The target is a YwqI/YxiC family protein from Rossellomorea marisflavi.

Target sequence: MTTEIKVAQSEVRQLLSKMKASANAITPAMPKEIGAGNELKVVTTLNELNDQLEQMLTSYKEMALHHEALSQKAVEEMEETDRELSFHTMPR

Starting minibinder: SKSKKKIKELLEYDFYGVIILPISVKDFNKRFKKLLKELEEEDNEEAIEEVKNSIKRTIKETISLLKEIKRFKKEIKKVLKKL

A model of the two together, with the target as the first chain:
Amino acid sequence: MTTEIKVAQSEVRQLLSKMKASANAITPAMPKEIGAGNELKVVTTLNELNDQLEQMLTSYKEMALHHEALSQKAVEEMEETDRELSFHTMPR
Amino acid sequence: SKSKKKIKELLEYDFYGVIILPISVKDFNKRFKKLLKELEEEDNEEAIEEVKNSIKRTIKETISLLKEIKRFKKEIKKVLKKL
Repeated sequence: MTTEIKVAQSEVRQLLSKMKASANAITPAMPKEIGAGNELKVVTTLNELNDQLEQMLTSYKEMALHHEALSQKAVEEMEETDRELSFHTMPR
Repeated sequence: SKSKKKIKELLEYDFYGVIILPISVKDFNKRFKKLLKELEEEDNEEAIEEVKNSIKRTIKETISLLKEIKRFKKEIKKVLKKL
């Protein structure tokens, strides 16, 4: 494994971790039960809009985290392959 | 390499989520602002104001985070060229 390749693989892992942190920072949870016991149409509409936004953000967050995990696994496979080649090329 | 292509493909699959979600949030904000105008014509509770401000903050923070994710994906694509 060349030093330049090892550095590039480490850079990709670091960038994937930063992307994971940004995706984890997405906070879909919204205040609940606004005006509890209030049946005004405005309050009901606010709760419906909150639910829609929460659902959209939750779906995106889960997809982004899943794709980040698969990408990290692909980098790990790349590093394992390079390590095996290095062991077989060591002089005695 | 196969791993490099796999990573690049996974980054591209997120494309719809990054573009579509910000548009949907902006459409949500338009509907929310229309609702706020109706509230101004009637009595408002402080609890409603609190939720209004929370929704605005969440939308703003989410858009900022989506921009960061898009930037990191571009940087990853550049580093992958070295591999």

All structures and binding effects were computed rather than measured, with a model scoring each interface.

The first step was Lys82Leu, at the end of the binder's second helix, where the lysine formed a salt bridge with target Glu11. The variant scored far above the starting design and became the parent, the design on which further replacements were made. Leucine lay against target Glu11 and Val12, suggesting that this site rewards nonpolar packing more than a charge pair. The pose also shifted, and binder Asp14 gained a backbone hydrogen bond to target Tyr60, so the benefit may not have been purely local.

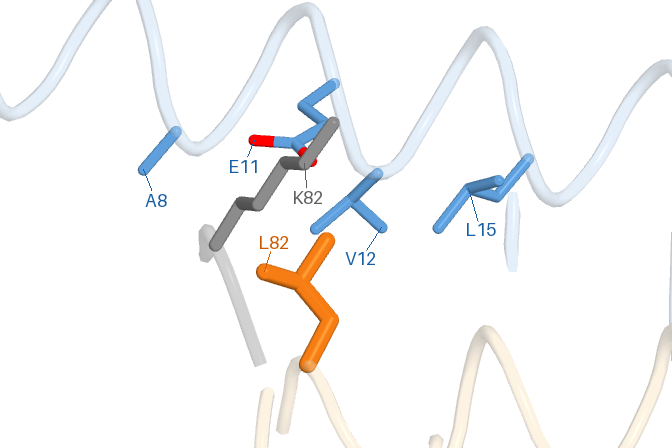
Lys82Leu near target Glu11, Val12 and Leu15, with the old binder laid onto the new pose, the old side chain gray, the new one orange and target residues blue. The close-ups each come from a single predicted structure, whose polar contacts are dashed; a bond that most other predictions lack is treated as absent in the text.

Val18Leu changed a residue in the binder's first helix that rested against target Tyr60. Its score fell far below the parent's. Leucine still met Tyr60, but binder Asp14 lost target Ala64, and binder Glu68 lost Ile26 and Thr27 in a target loop. The longer side chain probably lacked room and disturbed the fit around it.

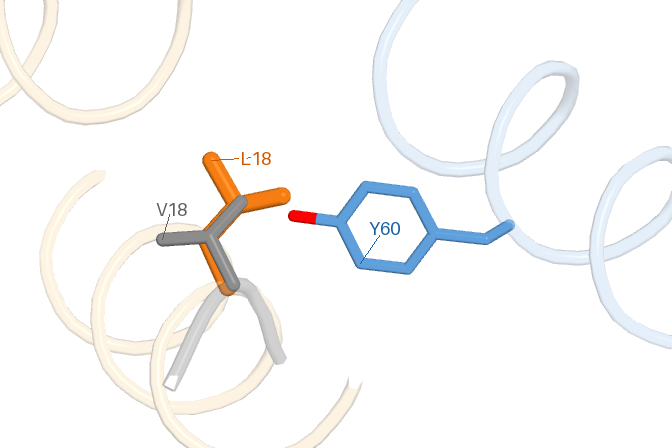
Val18Leu beside target Tyr60.

Next came Thr58Asn in the second helix, where threonine only grazed target Met30, Pro31 and Asn50. This scored below the parent. Asparagine made a hydrogen bond to target Asn50, while binder Phe32 lost its contact with that same residue. The new bond may have been worth less than the packing it displaced.

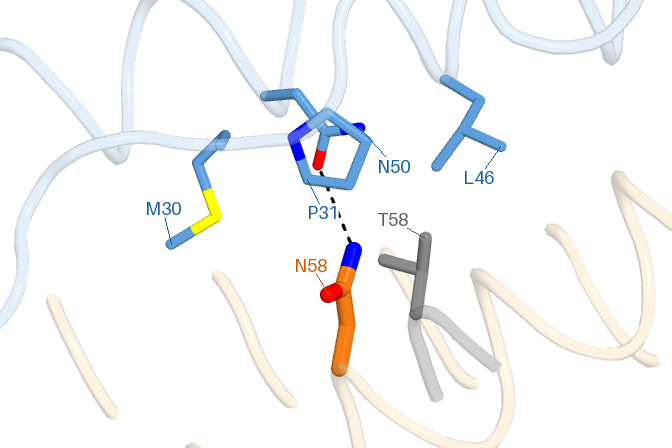
Thr58Asn with target Met30, Pro31, Leu46 and Asn50.

Binder Leu11, in the first helix, lay against target Met19. With Leu11Met, the design came in below the parent. Methionine kept the contact, but binder Ile76 lost its own with Met19, and binder Glu68 again let go of the target loop. A flexible, unbranched chain may have supported the neighboring residues less well.

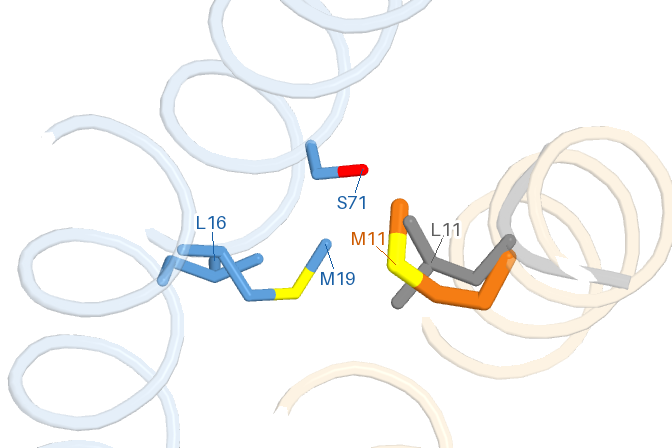
Leu11Met with target Leu16, Met19 and Ser71.

One position earlier, Leu10Gln replaced a leucine that sat against target His67 and Leu70. The result was far below the parent. Glutamine no longer reached His67 and only brushed target Leu70 and Ala74. Its polar amide was probably a poor substitute for a hydrocarbon side chain on this patch.

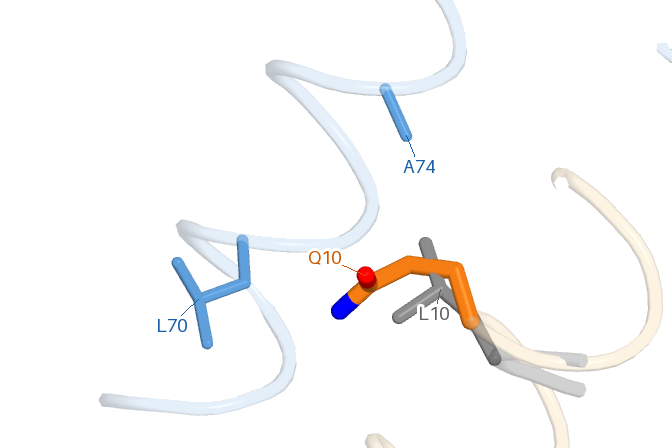
Leu10Gln near target Leu70 and Ala74, with the old binder laid onto the new pose.

Val18Ala returned to the binder valine that leaned on target Tyr60. It scored above the parent and was carried forward. Ala18 formed a backbone hydrogen bond with Tyr60. Together with the leucine result, this suggested a tight site, where a small side chain lets the tyrosine approach the binder's main chain.

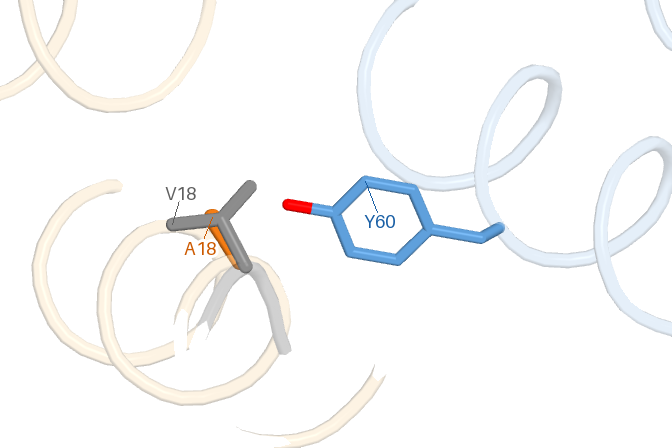
Val18Ala beside target Tyr60.

In the loop between the binder's helices, Glu42Asp shortened an acidic residue that hardly reached target Leu40. The score stayed level with the parent's, and the replacement was not kept. Aspartate had no consistent contact with the target, so this position probably contributed little in either form.

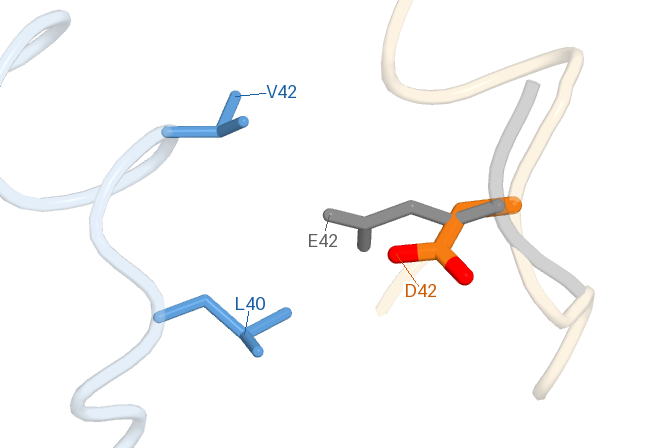
Glu42Asp near target Leu40 and Val42.

Ser24Tyr put an aromatic ring in the first helix, where serine touched target Met56. The variant scored about the same as the parent, which was retained. Tyrosine also lay against Met56, and the binder's second helix picked up contacts with target Ile26, Pro28 and Met30. There was apparently room for the ring, but no net reward for it.

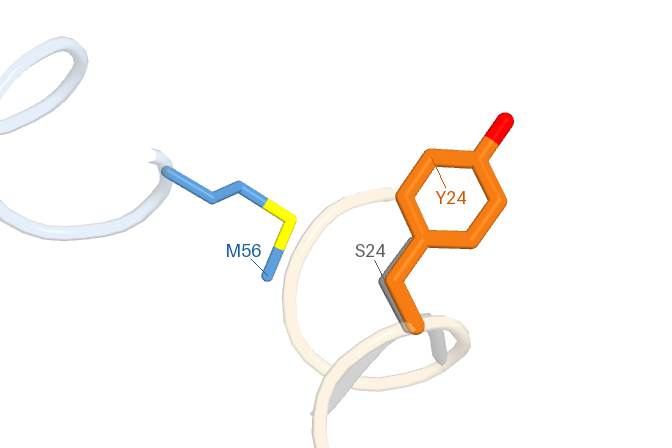
Ser24Tyr beside target Met56.

The next step, Tyr13Val, removed a first-helix ring that contacted target Met63. It left the score essentially unchanged and was set aside. Valine touched both Met63 and His67 of the target, so a smaller nonpolar residue seemed able to do the tyrosine's job.

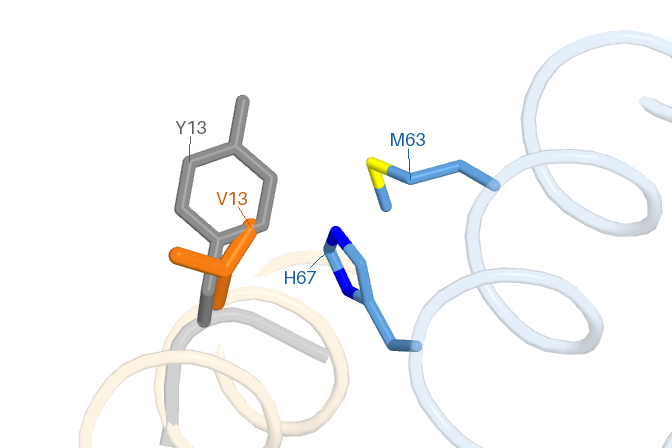
Tyr13Val with target Met63 and His67.

Ile76Trp enlarged a second-helix residue that rested on target Met19. The design dropped far below the parent. Tryptophan still touched Met19, but binder Glu68 and Phe72 both lost target Ile26, and binder Asp14 lost target Ala64. The bulky indole probably kept the surrounding surfaces from fitting together.

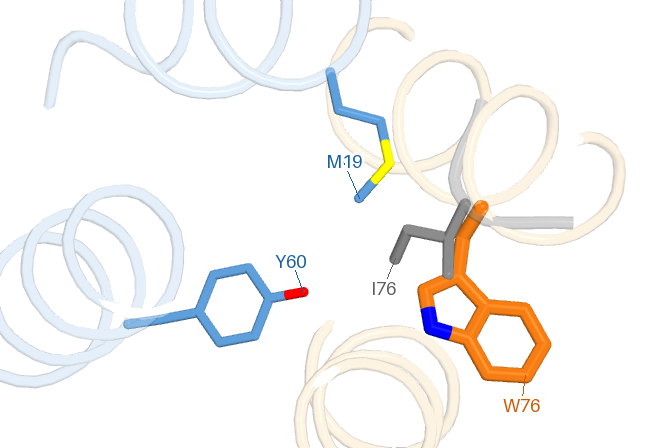
Ile76Trp with target Met19 and Tyr60.

Phe32Ile altered a first-helix residue whose ring lay against target Leu46, Leu49, Asn50 and Leu53. It scored far below the parent. The variant had no reliable predicted pose, so its contacts could not be read. A plausible explanation is that the shorter, beta-branched isoleucine could not cover the leucine-rich surface that the ring had spanned.

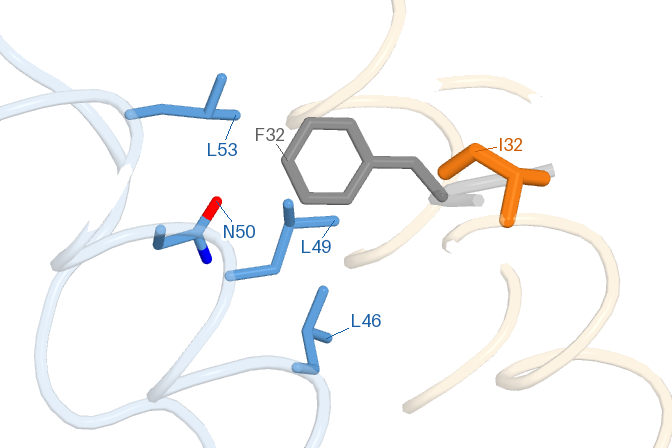
Phe32Ile with target Leu46, Leu49, Asn50 and Leu53.

In the second helix, Ser54Gln lengthened a polar residue that touched Ile34 in a target loop. The score was comparable to the parent's, and serine stayed. Glutamine kept the Ile34 contact and found no new partner, which probably explains why its extra reach did not help.

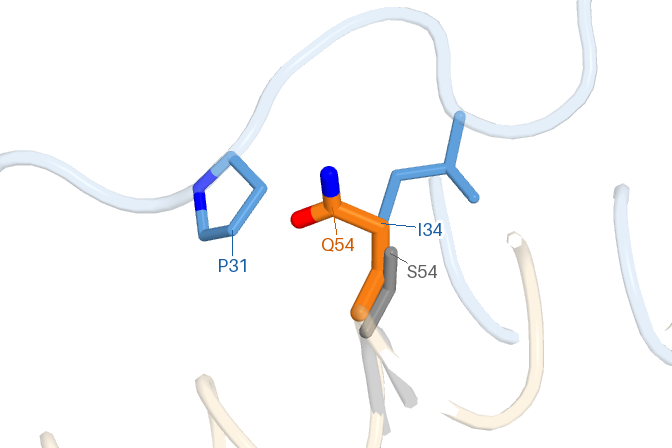
Ser54Gln near target Pro31 and Ile34.

Arg71Gln took a positive charge from the second helix, where arginine had only a glancing contact with target Ser22. This variant scored neither clearly above nor below the parent and was not taken up. Glutamine was just as loosely associated with Ser22, suggesting that the charge mattered little to the interface.

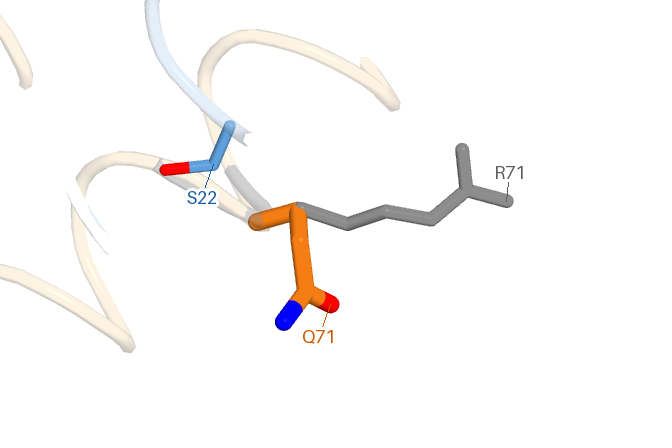
Arg71Gln near target Ser22.

Leu82Thr revisited the end of the second helix, where the parent's leucine sat against target Glu11, Val12 and Leu15. The score landed far below the parent's. No pose could be assigned with confidence. Threonine is shorter and more polar, and like the original lysine it probably could not supply the nonpolar packing that leucine gave.

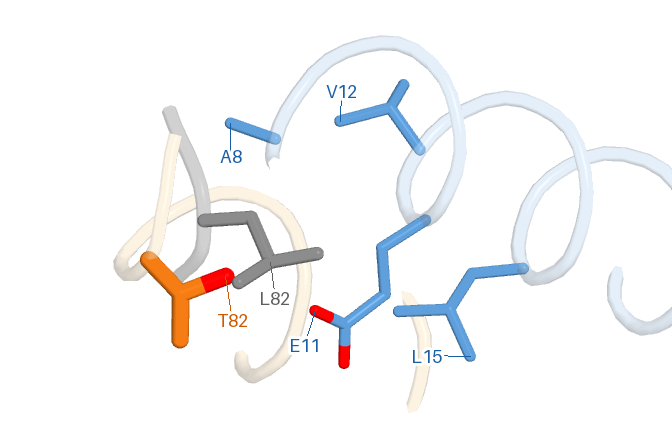
Leu82Thr near target Glu11, Val12 and Leu15, with the variant laid onto the earlier design's pose.

Early in the second helix, binder Val51 contacted target Ile34 and Val43. Val51Met scored on a par with the parent and was not adopted. Methionine kept Val43 but lost Ile34, while binder Leu39 and Leu65 gained contacts elsewhere. These changes may simply have offset one another.

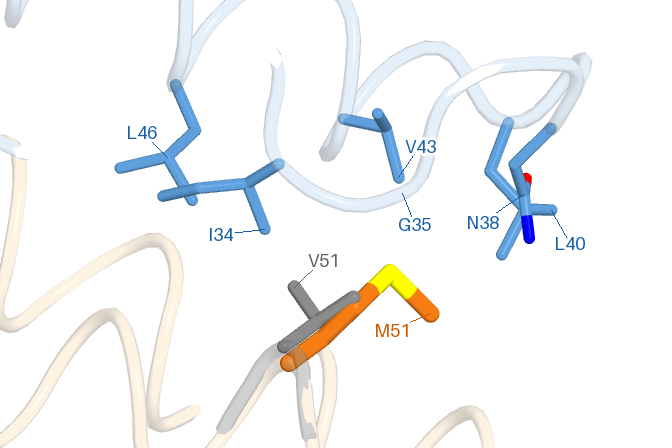
Val51Met among target Ile34, Leu40, Val43 and Leu46.

Ile7Pro placed a proline near the start of the first helix, where isoleucine touched target Ser71 and Ala74. The score barely moved, and the parent stood. Proline kept both contacts, although binder Ser3 lost target Met78. Proline usually disrupts helices, and it may have been tolerated here because so little of the helix preceded it.

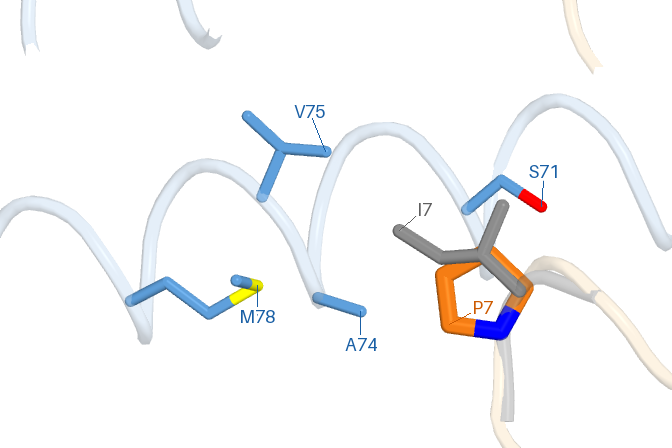
Ile7Pro with target Ser71, Ala74, Val75 and Met78.

Phe28Tyr added a hydroxyl to a first-helix ring that lay across target Leu49, Gln52, Leu53 and Met56. It scored roughly even with the parent, so phenylalanine remained. Tyrosine made a hydrogen bond to Gln52 and kept the other contacts except Met56. The bond may have done no more than make up for the lost packing and the cost of taking the hydroxyl out of water.

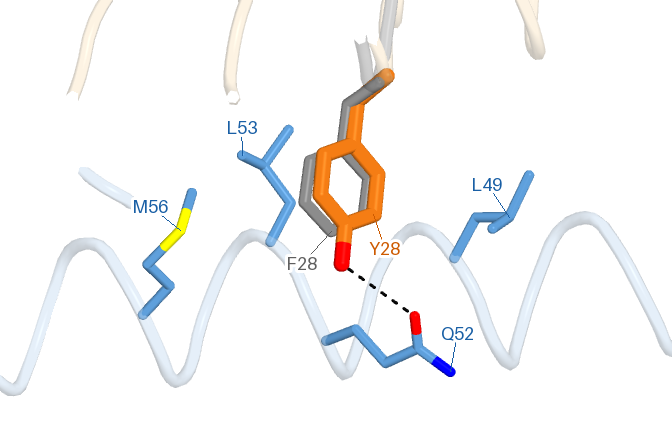
Phe28Tyr with target Leu49, Gln52, Leu53 and Met56.

Glu61Lys reversed a charge in the second helix, where glutamate scarcely touched target Met30. The variant scored above the parent and took its place. Lysine formed hydrogen bonds to both the backbone and the side chain of target Thr27, and lay along Thr27 and Met30. Binder Glu68 also gained a hydrogen bond to Thr27. The likely advantage was that lysine can donate to the loop's oxygen atoms, which glutamate cannot, while its long stem packs against the loop.

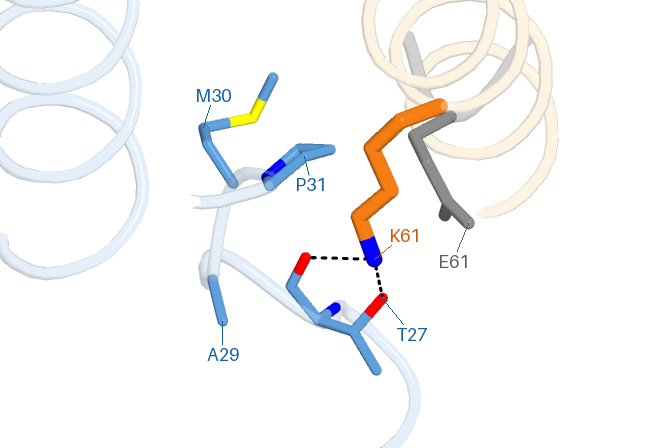
Glu61Lys with target Thr27, Ala29, Met30 and Pro31.

Ser54Thr added a methyl group to the binder serine beside target Ile34. Its score was much like the parent's, and it was not carried forward. Threonine touched target Pro31 as well as Ile34, but binder Tyr13 lost target His67. As with glutamine, the position seemed to accept a larger polar residue without benefiting from it.

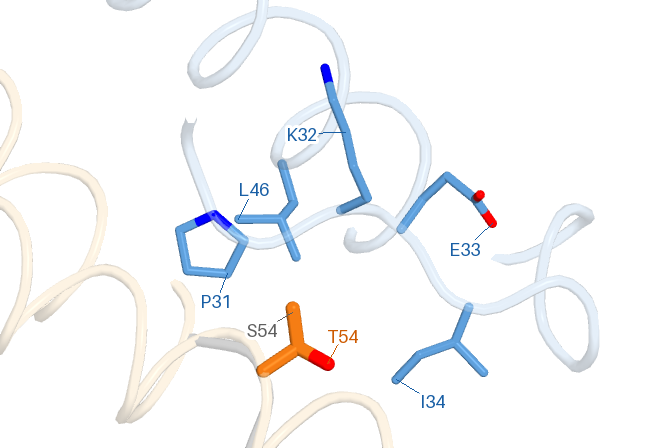
Ser54Thr near target Pro31, Lys32, Glu33 and Ile34.

The best design combined Lys82Leu, Val18Ala and Glu61Lys. It scored far above the starting design, and its interface was predicted with confidence.

Final sequence: SKSKKKIKELLEYDFYGAIILPISVKDFNKRFKKLLKELEEEDNEEAIEEVKNSIKRTIKKTISLLKEIKRFKKEIKKVLKLL

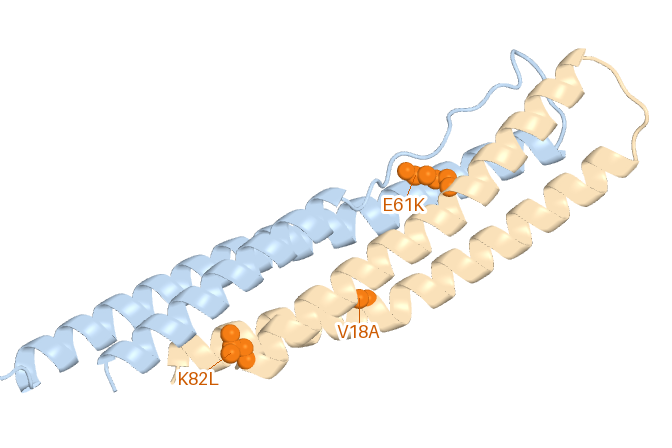
The whole final complex, with the target pale blue, the binder pale orange and the side chains that differ from the start shown as orange spheres.

Against this target, the predictions favored a long, mostly nonpolar interface with side chains closely matched to the available space. On the binder, they favored leucine at 82 against target Val12 and Leu15, leucine at 10 against target His67 and Leu70, and phenylalanine at 32 over target Leu46 and Leu49. Around target Met19, binder Leu11 and Ile76 did better than the alternatives tried. Binder position 18 was best kept small, allowing a backbone hydrogen bond with target Tyr60, and position 61 benefited from a long hydrogen-bond donor that reached target Thr27 alongside binder Glu68.

The predictions disfavored polar residues at binder positions 10 and 82, extra bulk at 18 and 76, isoleucine in place of the ring at 32, methionine at 11 and asparagine at 58. The replacements tried at binder positions 7, 13, 24, 28, 42, 51, 54 and 71 made little difference. A new hydrogen bond did not by itself improve predicted binding, as positions 28 and 58 showed, so polar contacts are best sought where they leave the surrounding packing largely intact.